# Nanobody design against an Actinomycetes polyketide cyclase/dehydrase

Target, a polyketide cyclase/dehydrase from Actinomycetes: MASLSDEIMVESSAEAVWEVIGDFSAGPSRMAPGFVVDTRIEDGCRVVTFADGTVVRERCVTVDHDTRRIVYAVIGGTVRPDHDNASMQVFADGERRCRLVWARDVLPDALAAPMAEAMSRGLEVIKRTLDEPRR

Starting nanobody, numbered sequentially along its chain: QVQLVESGGGLVQPGGSLRLSCAASGFTFSDYSMNWYRQVPGQGLEWVTSIGRRGKTVYADSVKGRFTVSRDNPKSTVSLQMNSLKPEDTGVYYCMALDFKNLSDYHWGQGTQVTVSS

Here is the predicted structure of the unmutated complex.
Amino acid sequence: MASLSDEIMVESSAEAVWEVIGDFSAGPSRMAPGFVVDTRIEDGCRVVTFADGTVVRERCVTVDHDTRRIVYAVIGGTVRPDHDNASMQVFADGERRCRLVWARDVLPDALAAPMAEAMSRGLEVIKRTLDEPRR
Amino acid sequence: QVQLVESGGGLVQPGGSLRLSCAASGFTFSDYSMNWYRQVPGQGLEWVTSIGRRGKTVYADSVKGRFTVSRDNPKSTVSLQMNSLKPEDTGVYYCMALDFKNLSDYHWGQGTQVTVSS
């Protein structure tokens, strides 16, 4: 099973970042506009459409506001892993900065590189979106 | 016709190095992620490494730091540099091409033998 982890430092408070990341229903469009072009809820799952035409259907596993951790899994769409378990977690780094960690375990292992590439590009957009403007 | 042809296998002593190559034809190579798998004697097929269309690499824990995957899109080739080889690296090494948007359509090579023995 491929196990992936990537992270960024966001120049915003953990609370502000979590308010977006922890929004299962609308979070993807809020955190990564332009990379994500649509997010909707269908039968309790989140259906996320990306600019490249990729569509994923995701079930929510947990949203934990105390630890600022969301866990979800891709269960269908144009990408159909045999197994997926993904998490995003926000760790405070002072009052005006936080660390956002995106982790994923996936089968088949051959998905490792394309998943890692998509996550890295997504994190670049998330950082540009969620960093507070310089004063 | 789709073809993947591995080469560069052989017999090497423990601690030695080999470089495997996989030549692709019959499809748009730059649209595919590329993988190396190995068939180890007495074990199933084991994933070794992947390289994405844009060059991102991921390695199995057993080969991290010893193996390096690379691709040359103009030449339609993927390579595997294997350093610090161990007897447990012995097996038949296969390259595999995957289109991320069509997971039912895998392309496999015929394999090349790697033997690590004193």

All structures and binding effects described here came from computation rather than measurement.

## 1. N35R

The N35R candidate was built from the starting design, the first template, and was predicted to be by far the weaker binder. N35, in the binder's CDR1, had rested against target A110 in a helix. With arginine there, no reliable complex emerged, suggesting that a long, charged side chain did not fit.

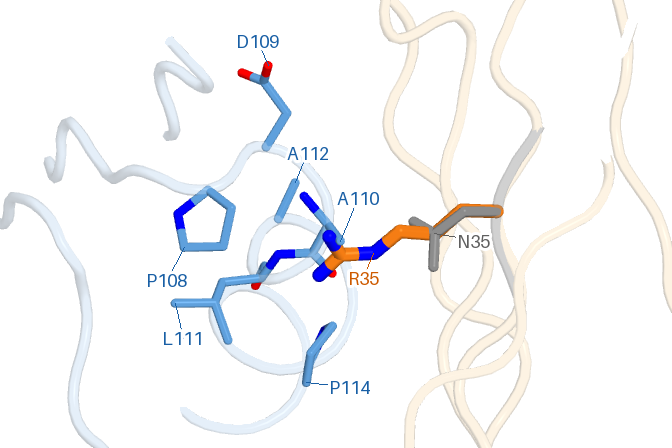
N35R overlaid on the earlier pose near target D109, A110 and P114, with the old side chain gray, the new one orange and target residues blue. The close-ups each come from a single predicted structure, whose polar contacts are dashed; the text follows the consensus of the predictions, so the two can differ.

## 2. S50R

S50R, in CDR2, was computed to reduce affinity sharply. The binder's small serine had sat against target A113, whereas the arginine variant could not be placed with confidence. An alanine lets a partner come close to the helix backbone, which probably left little room for arginine.

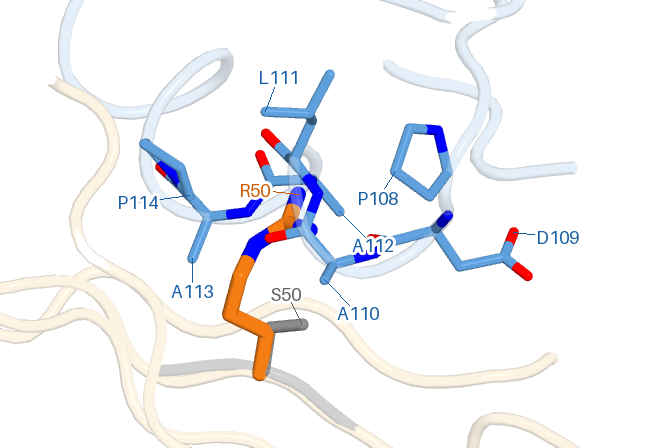
S50R overlaid on the earlier pose, beside target residues P108 through P114.

## 3. G52D

In the presence of G52D, modelled binding appeared greatly diminished. Binder G52, in CDR2, had only grazed target A113 and E117, yet its replacement left no dependable pose. Aspartate may have crowded the helix, repelled target E117 or disturbed a loop shape that needed glycine.

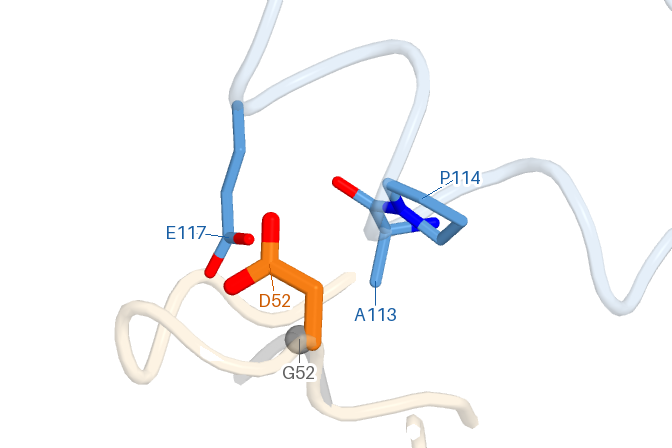
G52D superimposed on the earlier pose, with target A113, P114 and E117.

## 4. S33E

All told, the S33E candidate was predicted to bind much more weakly. Binder S33, in CDR1, had lain against target P114, and the variant had no convincing bound arrangement. A proline ring offers a carboxylate no partner, so both the length and the charge of glutamate were plausible liabilities.

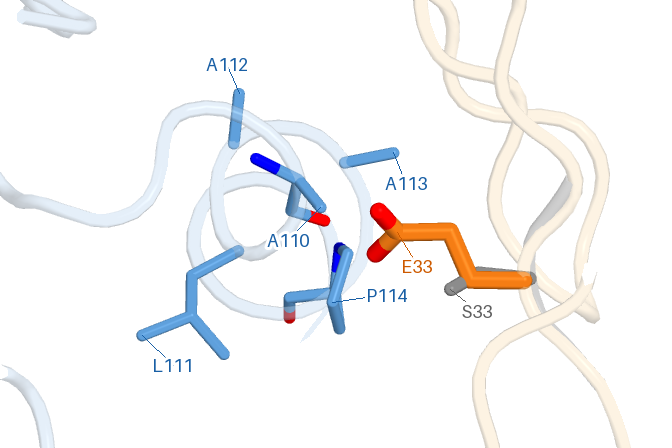
S33E overlaid on the earlier pose, next to target A110 through P114.

## 5. I51V

Built from the template, the I51V candidate was computed to be neither a stronger nor a weaker binder. Both isoleucine and valine at this CDR2 position just brushed target A113, so trimming one carbon apparently mattered little. The starting design remained the template.

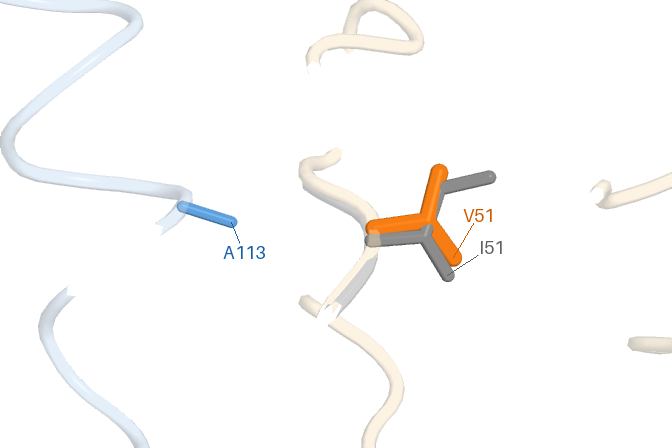
I51V beside target A113.

## 6. K101Y

K101Y, in CDR3, was predicted to be an affinity-enhancing change. The binder's lysine had made a hydrogen bond to the backbone of target D52, in a loop. Tyrosine both hydrogen-bonded to that residue and packed against it. Its ring probably helped by adding contact surface while the position kept a polar link. K101Y was carried forward.

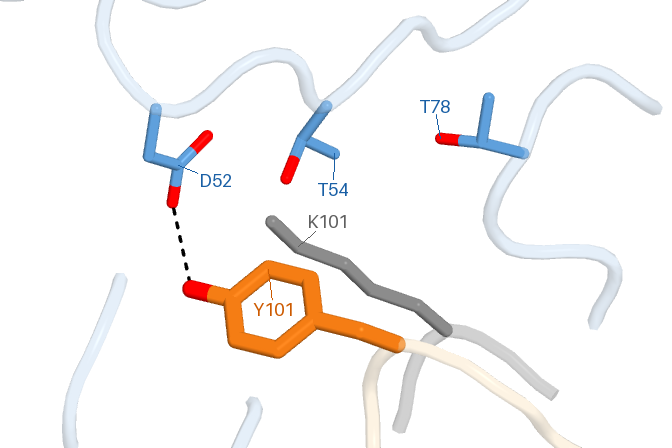
K101Y with target D52, T54 and T78.

## 7. N35Y

With N35Y present, computed binding appeared far weaker, and the change was dropped. The contact between binder N35 and target A110 gave way to a complex too uncertain to interpret. Since neutral tyrosine fared as arginine had, bulk seemed a likelier problem than charge at this CDR1 position.

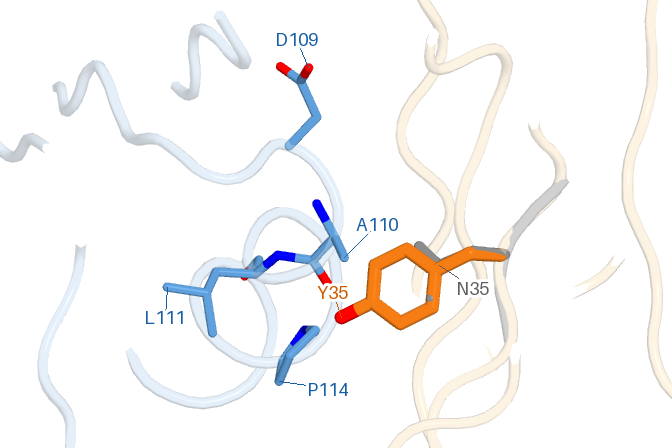
N35Y superimposed on the earlier pose, near target D109, A110, L111 and P114.

## 8. V58G

Overall, the V58G candidate was expected to bind much more weakly, and it was set aside. Binder V58, in CDR2, had nestled among target L4, A112 and A113, where a strand meets the helix. With glycine, no trustworthy pose was found. Removing the side chain presumably gave up important hydrophobic packing and may also have loosened the binder's backbone.

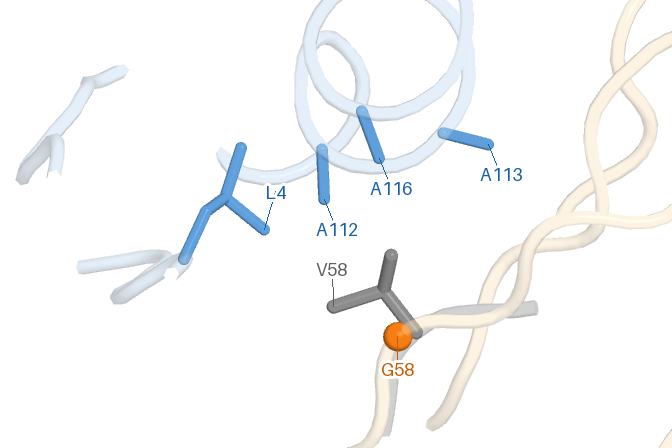
V58G with target L4, A112, A113 and A116.

## 9. Y106F

The Y106F candidate was made from the template and was predicted to be the weaker of the two, so it was not kept. Neither ring at this CDR3 position held a consistent contact with the target. The contacts therefore did not explain the cost of removing the hydroxyl.

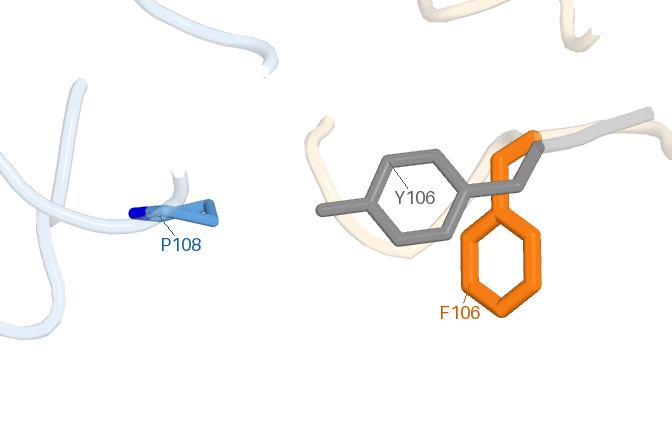
Y106F, shown with target P108.

## 10. Y106N

Y106N was computed to enhance affinity and joined K101Y in the template. Like tyrosine, asparagine made no lasting contact with the target. An indirect effect on the binder's CDR3 was possible, with a small polar residue suiting the loop better than either ring, but the contacts gave no explanation.

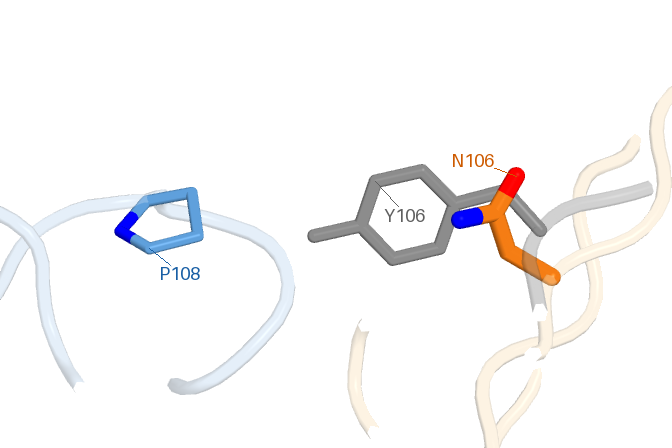
Y106N, shown with target P108.

## 11. D99F

In the presence of D99F, predicted binding appeared enhanced, and this CDR3 change was carried forward. Neither side chain steadily touched the target, but the interface shifted elsewhere. Binder W47 gained packing against target A2, binder K56 formed a salt bridge with target D6, and binder Y101 reached target V79. Meanwhile, binder S33, N35 and W47 lost their packing against target P114, A110 and A112, respectively.

In the new template, binder Y101 lay among target V79, L111, P114 and M115, the patch that binder F100 had covered at the start. D99F may thus have acted by reshaping the loop and adjusting how the nanobody sat.

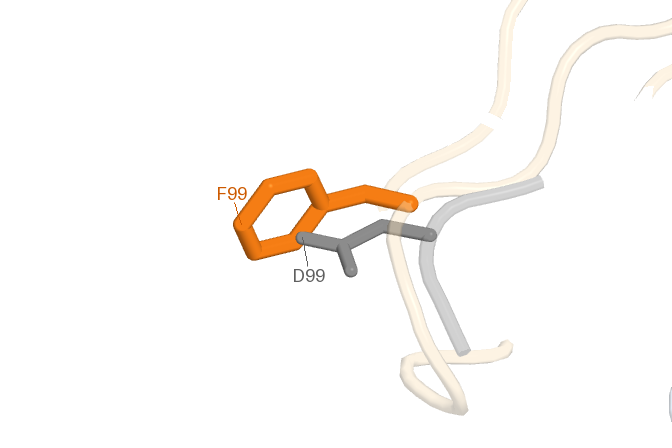
D99F, with no target residue near enough to be drawn.

## 12. L98F

All told, the L98F candidate was modelled as binding far more weakly and was discarded. At this CDR3 position, leucine had contacted target A110, while phenylalanine also reached target L111 and P114. Binder W47 regained target A112, and binder F100 settled against target V79 and P114.

However, binder Y101 lost its packing with target V79 and L111 and its hydrogen bond to the backbone of target P114. The larger residue seemed to have displaced interactions worth more than those it added.

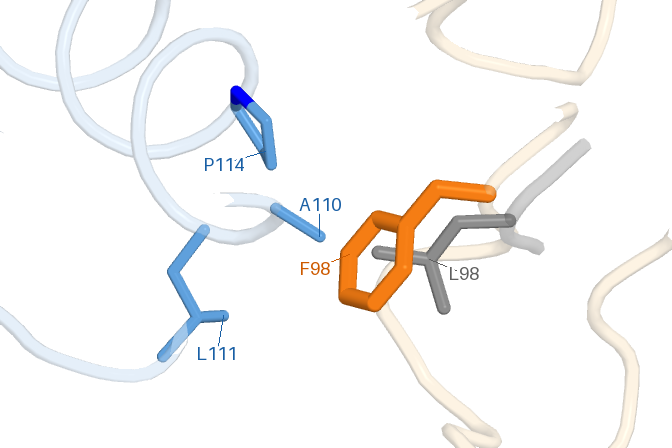
L98F with target A110, L111 and P114.

## 13. G52K

The G52K candidate, derived from the template, was predicted to be much the weaker binder and was not kept. Binder G52 had lightly touched target A113 and E117, and lysine yielded no credible complex despite the nearby glutamate. With both charges now disfavored, the likely requirement was glycine's small size or backbone freedom.

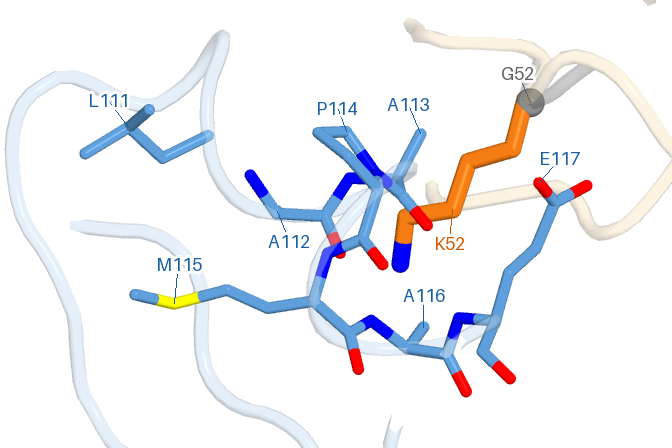
G52K overlaid on the earlier pose, along target L111 through E117.

## 14. F100V

F100V, in CDR3, was computed to be an affinity-reducing change and was dropped. Phenylalanine had only skimmed target D52, T54 and P114, while valine packed against that proline. Binder S33, N35 and W47 recovered their earlier helix contacts, but the links from binder W47, K56 and Y101 to target A2, D6 and V79, respectively, disappeared. This reversed the shift seen with D99F, which probably accounted for the loss.

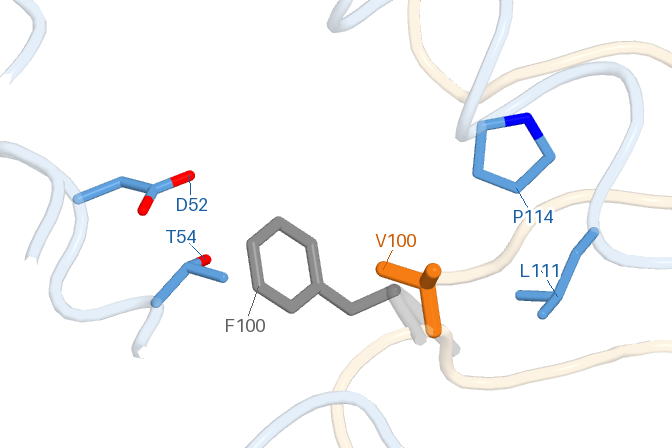
F100V with target D52, T54, L111 and P114.

## 15. R54Y

With R54Y in CDR2, modelled binding appeared essentially unaffected, and the template kept arginine. Both residues lay against target E117 and made a backbone hydrogen bond to it. Tyrosine removed a positive charge close to target R121, with no evident net benefit. The backbone interaction may have mattered more than the side chain's identity.

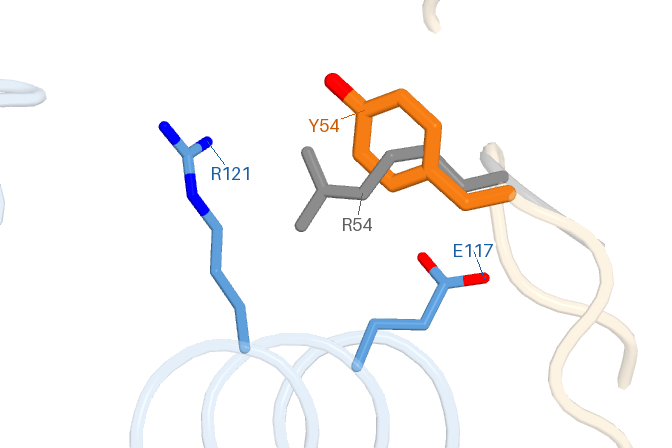
R54Y with target E117 and R121.

## 16. F100L

On balance, the F100L candidate was predicted to bind about as well as the template, which stayed unchanged. Of phenylalanine's faint contacts with target D52, T54 and P114, leucine retained only the last. Being longer than valine and branched farther from the backbone, leucine may have better preserved the arrangement of the binder's CDR3.

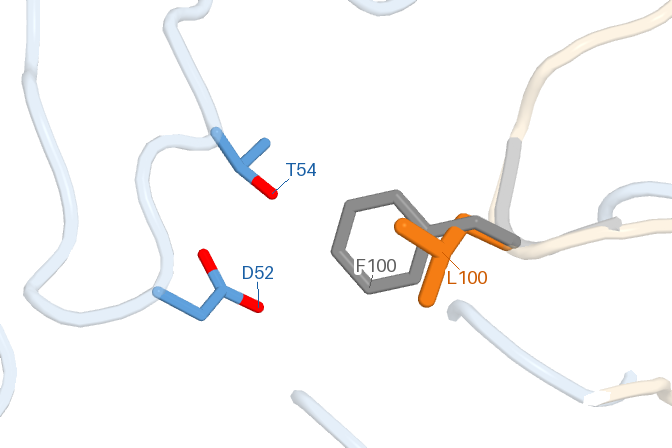
F100L with target D52 and T54.

## 17. Y101K

The Y101K candidate, which restored the original lysine to the template, was computed to be the weaker binder. Tyrosine had packed among target V79, L111, P114 and M115 and hydrogen-bonded to the proline's backbone. Lysine instead leaned on target D52 and bonded to its backbone.

The earlier helix contacts of binder S33, N35 and W47 returned, while binder W47 lost target A2 and binder K56 lost its salt bridge to target D6. A charged side chain apparently could not replace the ring on this hydrophobic patch, and tyrosine was retained.

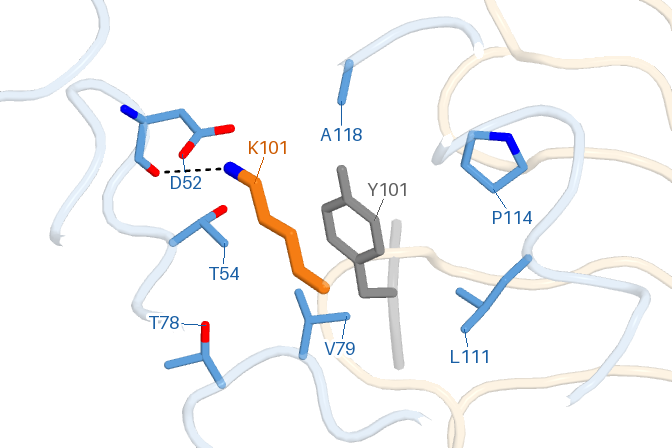
Y101K with target D52, V79, L111 and P114.

## 18. N35Y

N35Y, tried again on the updated template, was predicted to reduce affinity severely and was left out. Binder N35 now made only glancing contact with target A110, yet tyrosine once more produced no reliable pose. The looser contact evidently had not opened enough space for a ring.

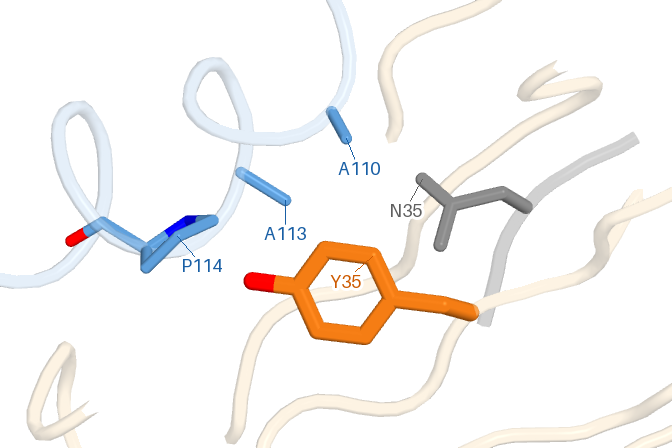
N35Y with target A110, A113 and P114.

## The resulting design

The best design was candidate 11, carrying D99F, K101Y and Y106N. It was predicted to bind far better than the starting nanobody, and its interface was modelled with confidence.

Final sequence: QVQLVESGGGLVQPGGSLRLSCAASGFTFSDYSMNWYRQVPGQGLEWVTSIGRRGKTVYADSVKGRFTVSRDNPKSTVSLQMNSLKPEDTGVYYCMALFFYNLSDNHWGQGTQVTVSS

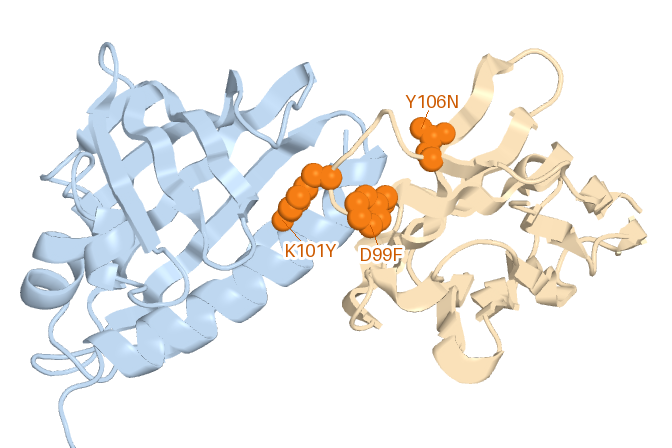
The whole final complex, with the target pale blue, the binder pale orange and the side chains that differ from the start as orange spheres.

## What the predictions favored

The predictions favored a binder that fitted closely along the target helix from D109 to R121 and engaged the surfaces beside it. In CDR3, tyrosine was preferred over lysine at binder position 101, where it covered target V79, L111, P114 and M115 and hydrogen-bonded to the target backbone. Binder L98 added aliphatic packing against target A110, as did binder L103 against target P108 and L111.

In CDR2, binder residues R53 through K56 held target E117 through backbone hydrogen bonds, and the positive charge of K56 paired with target D6. Hydrophobic binder V58 bridged target L4 and A112, while the framework's W47 laid its ring against target A2 and D109.

Binder positions with little direct contact also mattered. The predictions favored phenylalanine over aspartate at 99, asparagine over tyrosine or phenylalanine at 106, and phenylalanine or leucine over valine at 100. Valine at 51 and tyrosine at 54 were tolerated without gain.

The changes to avoid, judged by predicted binding, were chiefly those that enlarged binder residues facing the helix. Small side chains were favored at 33, 35 and 50, glycine at 52, and leucine over phenylalanine at 98. Position 58 had the opposite limit: stripping away its hydrophobic side chain was strongly disfavored.